Student: The target is a DUF4440 domain-containing protein from Nocardia: MSAHPHLADVVAALHFDLAEWMSSNAPPKVFDRFANALHDTFSAVTTVGQVVDRDTLLAGVWSAKNSQPGLEIEVTDFEELAHSGKIVTVRFVAENSMAGLRTRRLVTAILFVADHGYLWRSVHETAVPAAE

The starting binder is this nanobody: DVQLVESGGGLVQAGGSLRLSCAASGFTLSSYIMYWGRQAPGKGREWVSFISPDSNAKAYASSVKGRFTISRDNAKNTLYLQMNNLKPEDTALYYCAKVESDEDGNWTSSWGQGTQVTVSS

In silico complex, binder last:
Amino acid sequence: MSAHPHLADVVAALHFDLAEWMSSNAPPKVFDRFANALHDTFSAVTTVGQVVDRDTLLAGVWSAKNSQPGLEIEVTDFEELAHSGKIVTVRFVAENSMAGLRTRRLVTAILFVADHGYLWRSVHETAVPAAE
Amino acid sequence: DVQLVESGGGLVQAGGSLRLSCAASGFTLSSYIMYWGRQAPGKGREWVSFISPDSNAKAYASSVKGRFTISRDNAKNTLYLQMNNLKPEDTALYYCAKVESDEDGNWTSSWGQGTQVTVSS
């Protein structure tokens, strides 16, 4: 009996929900699931070095509903870097693809262990060349 | 100068109603995603409601669905939050925000100073 799914699946599921929201007329529950995965103190460092807080990111994601038809996000190279108490640090590659265009980023993220899963505390994304 | 000025907060008893206003200047409010957020004492910030530039899409946090309504009046360049059936847990500093994106998909917010809402039991 485990209340905590595998971290690689948690990472993949978040990105799957994000891609579904942006690529289709997804139902509101897809956005709600994405939003509820973020801790209330969440922030992200984007690939251009900008810090974006939780509310700004969520407003942007919400507004991007169905804005990128065909978008897929693939998560690869998952690695758990550290686990101390209720704090877990992971690294992975996220690659967006749409209409033959591919963009790739290397991500380090901090998650909090919660009673029944994980909450994302922060991400730091660095743009990298797409895989070839 | 871009400014967002919130008003309409105050002390209200549980079950009561308030209408918050956010007066915008220096930009056309209807050109942007706008939202209301709040921050309760000792807690992090949380979004309350989003509204699309054309007002055709709106979203609400689950804690306020059915009780709060976001709207805007483009002629007055003003955003509103109608809050009904207020509860003590709605006590917070409420602020409005403008969201921008650049051509690379980066989002930034500009916030007002906020207006205090205090709900007594």
């Amino acid at each position: 009996m485990s209340a905590h799914p595998h971290l690689a699946d948690v990472v993949a599921a978040l990105h799957f929900d994000l891609a579904e929201w942006m690529s289709s007329n997804a139902p509101p529950k897809v956005f709600d699931r994405f939003a509820n995965a973020l801790h209330d103190t969440f922030s992200a460092v984007t690939t251009v070095g900008q810090v974006v807080d939780r509310d700004t990111l969520l407003a942007g994601v919400w507004s991007a509903k169905n804005s990128q038809p065909g978008l897929e996000i693939e998560v690869t190279d998952f690695e758990e870097l550290a686990h101390s108490g209720k704090i877990v640090t992971v690294r992975f590659v996220a690659e967006n693809s749409m209409a033959g265009l591919r963009t790739r980023r290397l991500v380090t993220a901090i998650l909090f262990v919660a009673d029944h899963g994980y909450l994302w505390r922060s991400v730091h994304e660095t743009a990298v060349p797409a895989a070839e | 100068d871009v400014q967002l000025v919130e008003s309409g907060g105050g002390l209200v008893q549980a079950g009561g109603s308030l209408r918050l206003s956010c007066a915008a200047s220096g930009f056309t409010l209807s050109s942007y995603i706008m939202y209301w957020g709040r921050q309760a004492p000792g807690k992090g910030r949380e979004w309350v409601s989003f509204i699309s530039p054309d007002s055709n899409a709106k979203a609400y946090a689950s804690s306020v669905k059915g009780r709060f309504t976001i709207s805007r009046d483009n002629a007055k360049n003003t955003l509103y939050l109608q809050m009904n059936n207020l509860k003590p847990e709605d006590t917070a500093l409420y602020y409005c925000a403008k969201v921008e994106s650049d051509e690379d998909g980066n989002w930034t917010s500009s916030w007002g100073q906020g207006t205090q809402v205090t709900v007594s039991s």

Where do they meet?

Tutor: Mainly along the target helix from R54 to A64. All structures and outcomes here are predictions, with no binding measured. Numbering is sequential along each chain, rather than by an antibody scheme.

Binder I33 in CDR1 and F50, S52, A57 and A59 in CDR2 surround target W62. Binder Y35 and V99 touch target A59, while W107 in CDR3 lies against target L57, G60 and V61. Binder R45 forms a salt bridge with target D53, binder W47 and Y95 hydrogen-bond to target D55, and binder S109 to target T56. Each variant is compared with the reference, the best design so far.

Student: What do the binder mutations S52L/A57V do?

Tutor: They are predicted to be strongly deleterious. Both small residues touch target W62, and with larger ones the binder cannot be placed reliably. Crowding is plausible, though the pair cannot show where.

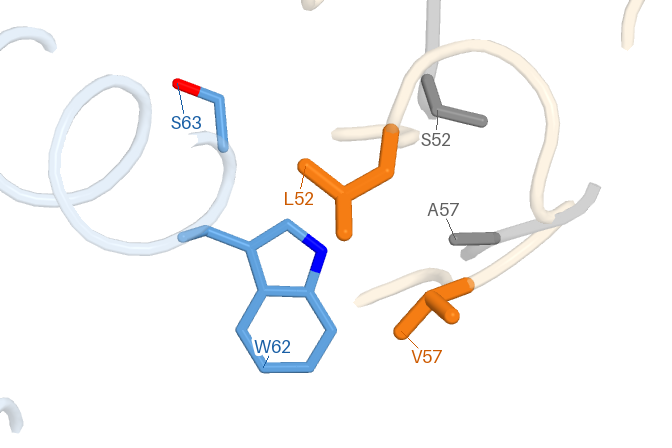
S52L/A57V near target W62 and S63, with old side chains gray, new ones orange and target residues blue. In every panel, a dashed line is a polar contact in that particular model; the text follows the consensus of the predictions, so the two can differ.

Student: And F50S/S109R?

Tutor: Expect a much weaker binder, with no dependable binding mode. Binder F50 normally touches target F31, L58, A59 and W62, and binder S109 bonds to target T56. Losing either the ring or the small hydroxyl side chain could be responsible.

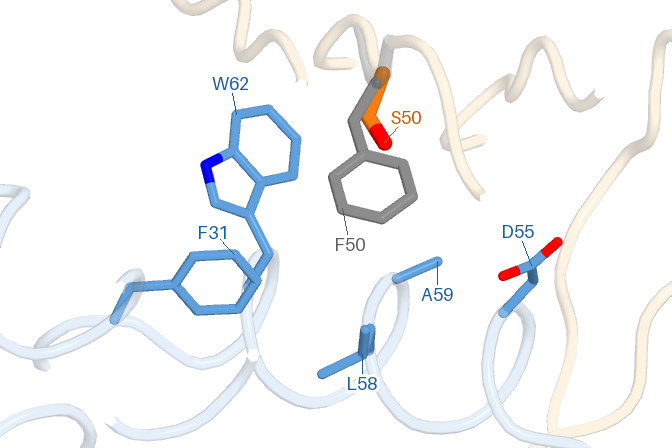
F50S overlaid on the reference pose, with target F31, L58, A59 and W62.

Student: What about A57K?

Tutor: It is predicted to be highly deleterious, and the complex becomes uncertain. A long, charged lysine may fit poorly where alanine's methyl meets target W62.

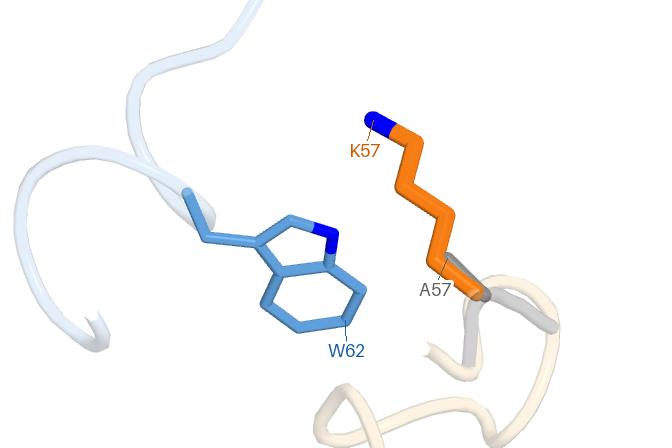
A57K overlaid on the reference pose, beside target W62.

Student: How does Y35H/N106D fare?

Tutor: It is expected to bind far more weakly. Binder Y35 rests against target D55 and A59, whereas N106 only grazes target T46, V48 and Q50. Without a reliable structure for the variant, the cause stays open.

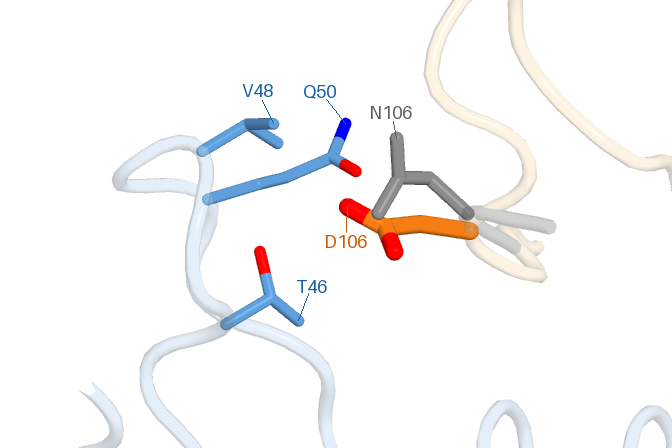
N106D overlaid on the reference pose, near target T46, V48 and Q50.

Student: And S52V?

Tutor: Strongly deleterious, by prediction, with no settled placement. Branched valine may need more room than serine has beside target W62.

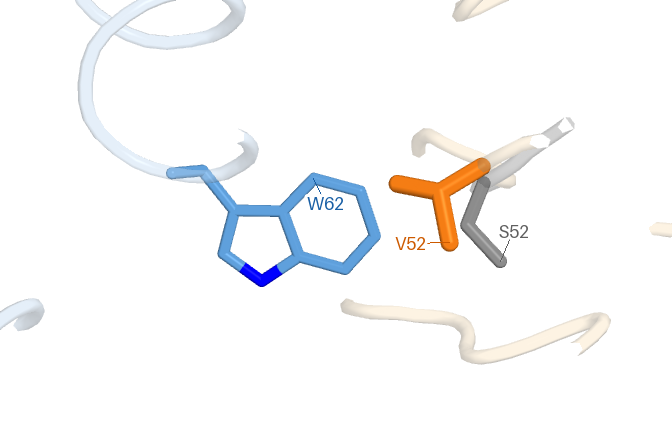
S52V overlaid on the reference pose, beside target W62.

Student: What happens with binder A59W/W107A?

Tutor: A much weaker binder is expected, and its orientation is unresolved. The pair adds bulk beside target W62 and removes the ring covering target L57, G60 and V61; either could hurt.

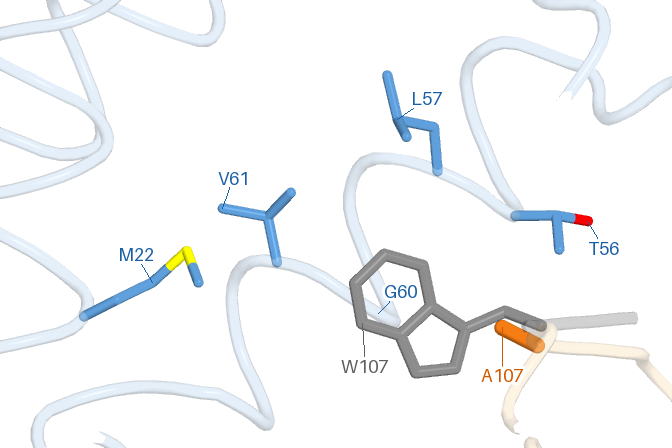
W107A with target M22, T56, L57, G60 and V61.

Student: And S52L/W107F?

Tutor: This is predicted to be very deleterious, leaving no trustworthy complex. Leucine may crowd target W62, and phenylalanine offers the helix less surface than tryptophan. The starting design remains the reference.

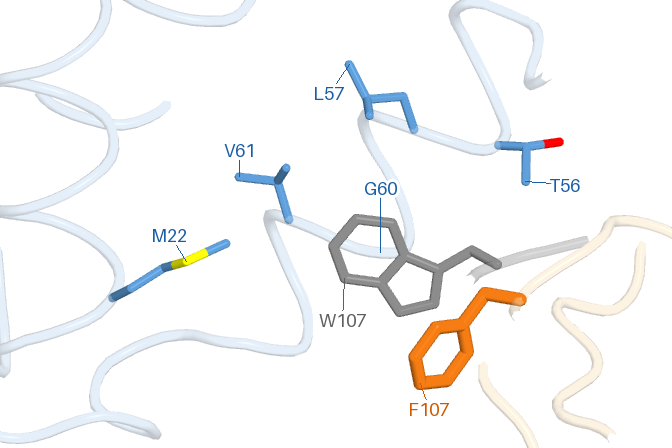
W107F overlaid on the reference pose, with target L57, G60 and V61.

Student: What about V99L/T108S?

Tutor: It is predicted to be strongly beneficial and becomes the reference. Binder L99 keeps valine's contact with target A59 and also reaches G60, while binder residue 108 only brushes target Q50 and T56 either way. Leucine plausibly fills space over the glycine, which lacks a side chain, but neither mutation is isolated.

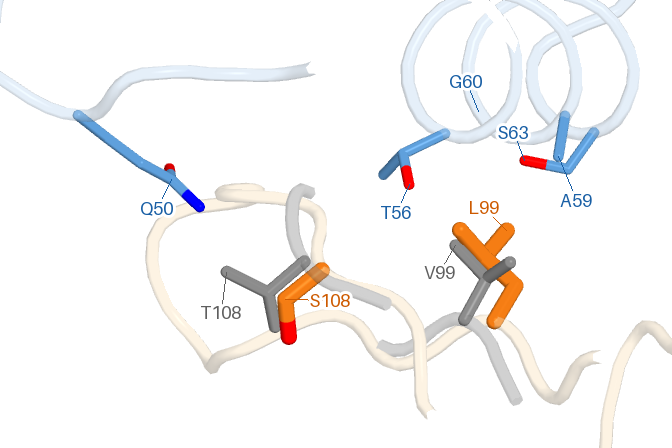
V99L/T108S with target Q50, T56, A59, G60 and S63.

Student: What does S52L alone do to that reference?

Tutor: A far weaker binder is expected, with no reliable docking. This isolates the leucine, suggesting that the spot beside target W62 needs serine's small size or its hydroxyl.

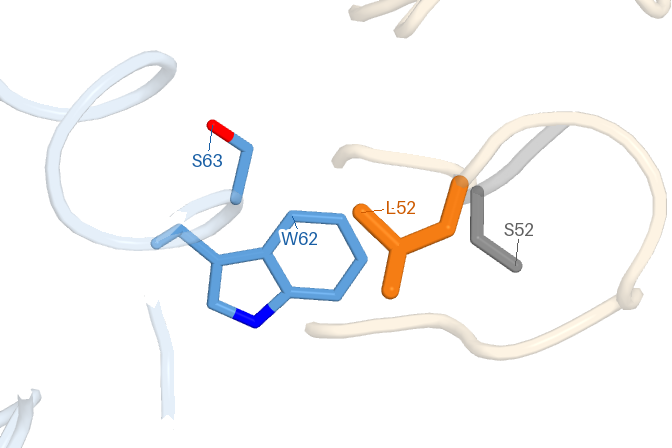
S52L overlaid on the reference pose, near target W62 and S63.

Student: And I51L?

Tutor: It is predicted to be neutral, so I51 stays. Both isomers have only marginal contact with target W62, which probably explains the indifference.

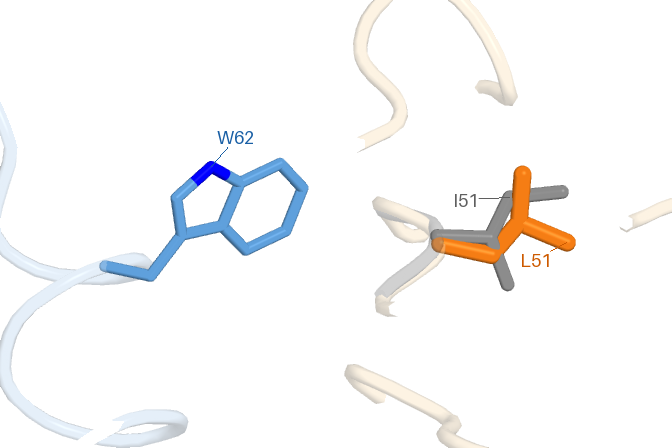
I51L near target W62.

Student: How about A57V alone?

Tutor: It is predicted to be deleterious. Valine still touches target W62, so no lost contact explains it. Taken with the lysine result, this suggests limited room.

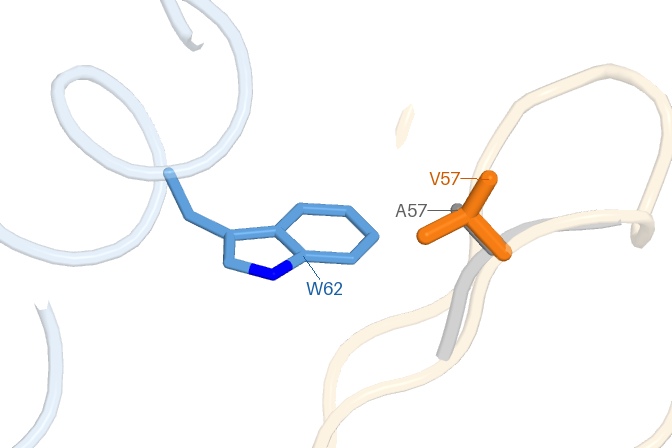
A57V beside target W62.

Student: And F50L?

Tutor: The variant is expected to be a much weaker binder. Leucine retains target A59 and W62 but loses F31 and L58. Binder W47 also loses its backbone hydrogen bond to target D55, although binder R45 now touches that aspartate and W111 hydrogen-bonds to it. The broad aromatic ring seems necessary to span this hydrophobic patch.

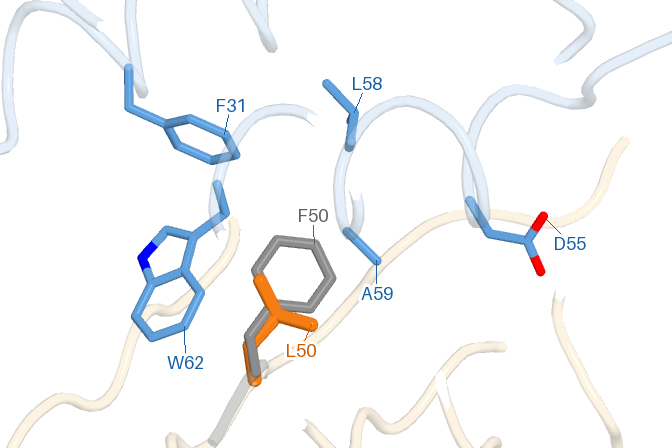
F50L with target F31, D55, L58, A59 and W62.

Student: What does I33T do?

Tutor: It is predicted to be beneficial, and joins V99L/T108S in the reference. Threonine touches target W62 and S63 just as isoleucine does, so the contacts don't explain the gain. A smaller, more polar side chain may suit the neighboring target serine.

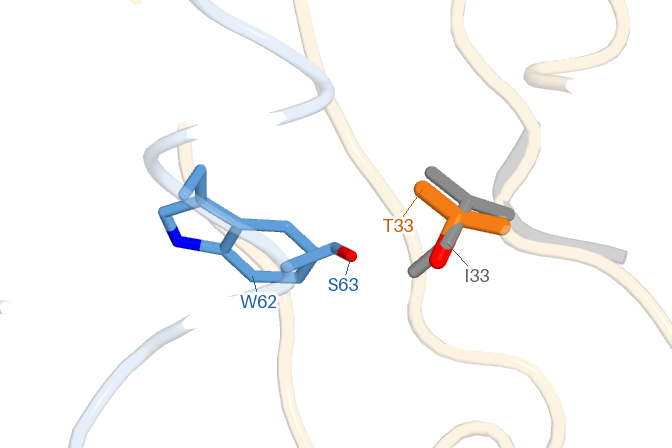
I33T beside target W62 and S63.

Student: And S31D?

Tutor: The prediction is neutral, and the mutation is not kept. Neither residue makes lasting contact with the target, so the added charge presumably has little to act on.

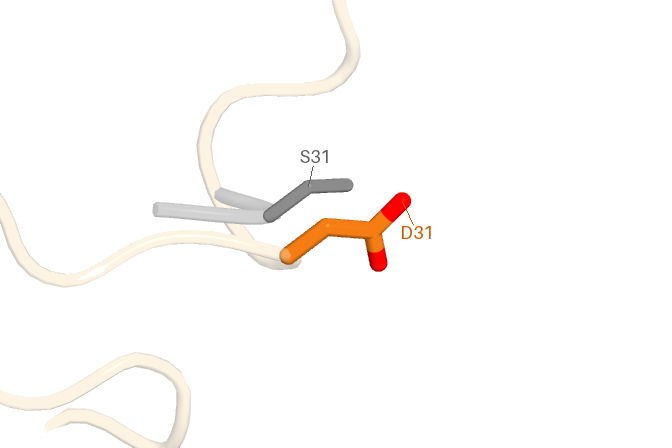
S31D, with no target residue close enough to draw.

Student: What about K58Y/W107M?

Tutor: A weaker binder is expected. Binder residue 58 only skims target W62 in either form. Methionine keeps the backbone hydrogen bond that W107 makes to target Q50 in this reference, and still touches L57, but trades target M22, G60 and V61 for V52 and T56. Binder L99 also loses target G60. Reduced coverage there is a plausible cause, though K58Y may contribute.

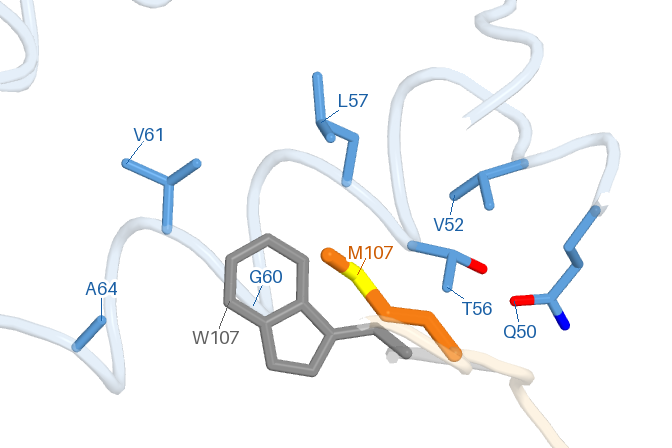
W107M with target Q50, V52, T56, L57, G60 and V61.

Student: And L99H?

Tutor: It is predicted to be strongly deleterious. Histidine still meets target A59 and G60, while binder T33 loses target S63 and binder R45 gains a salt bridge to target D55. Reaching G60 is apparently not enough: a rigid, polar ring may suit this nonpolar surface less than leucine does.

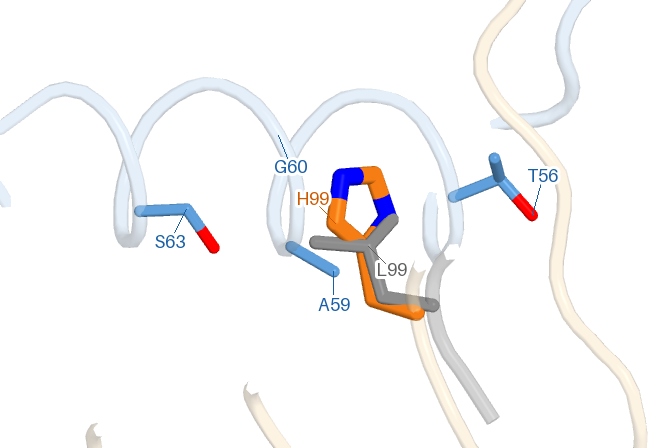
L99H with target T56, A59, G60 and S63.

Student: How does Y35F/N106E fare?

Tutor: It is predicted to be neutral, leaving the reference unchanged. Phenylalanine preserves the contacts with target D55 and A59. Binder N106 scarcely reaches target V48 and Q50, whereas glutamate touches T46 and V48 and hydrogen-bonds to T46. That bond may only repay the cost of shedding water, or the mutations may offset each other.

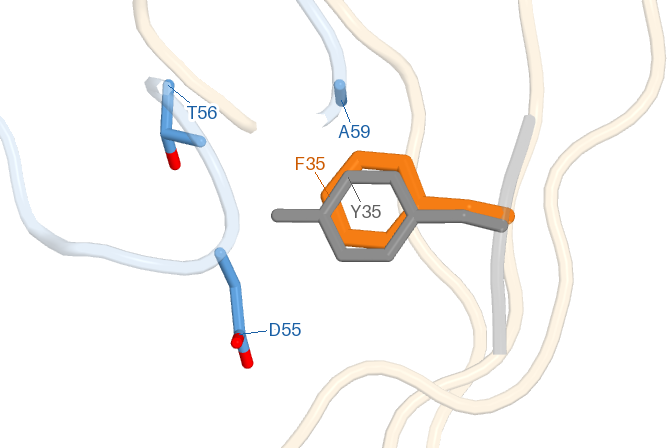
Y35F with target D55, T56 and A59.

Student: And S52R?

Tutor: Expect a far weaker binder, with no credible placement. Serine's position against target W62 seems to reject charged and hydrophobic replacements alike, consistent with a shortage of space.

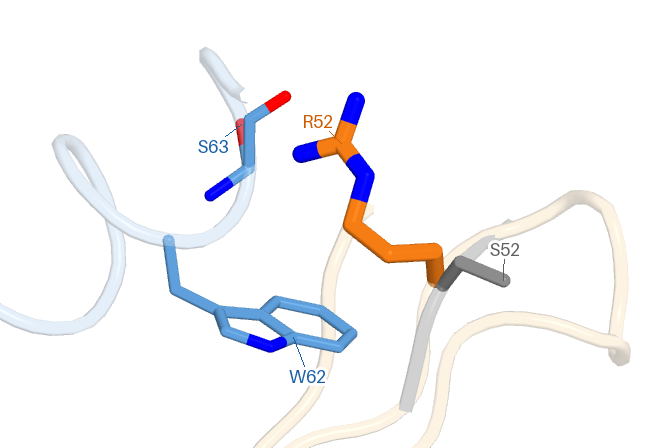
S52R overlaid on the reference pose, near target W62 and S63.

Student: Which design comes out best overall?

Tutor: The one carrying I33T/V99L/T108S, which has a confidently modelled interface and is expected to be a much stronger binder than the start: DVQLVESGGGLVQAGGSLRLSCAASGFTLSSYTMYWGRQAPGKGREWVSFISPDSNAKAYASSVKGRFTISRDNAKNTLYLQMNNLKPEDTALYYCAKLESDEDGNWSSSWGQGTQVTVSS

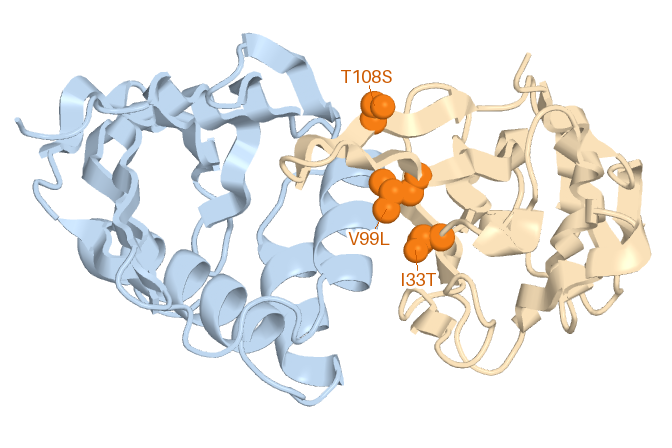
The final complex, with the target pale blue, the binder pale orange and I33T/V99L/T108S as orange spheres.

Student: So what does this target want from a binder?

Tutor: The predictions favor close hydrophobic coverage of its helix. That means aromatic binder F50 across target F31, L58, A59 and W62, and leucine at binder 99, introduced alongside S108, over target A59 and G60. Binder W107 probably matters too, although it only ever changes in pairs. Around target W62, they favor small binder residues: S52, A57, and threonine over isoleucine at 33. The polar links to target D53, D55 and T56 persist, but their individual value is untested.

They argue against extra bulk at binder 52 or 57, loss of the ring at 50, and histidine at 99. The mutations at peripheral binder positions 31 and 51 bring no predicted gain, and an added hydrogen bond or salt bridge does not by itself promise a better design.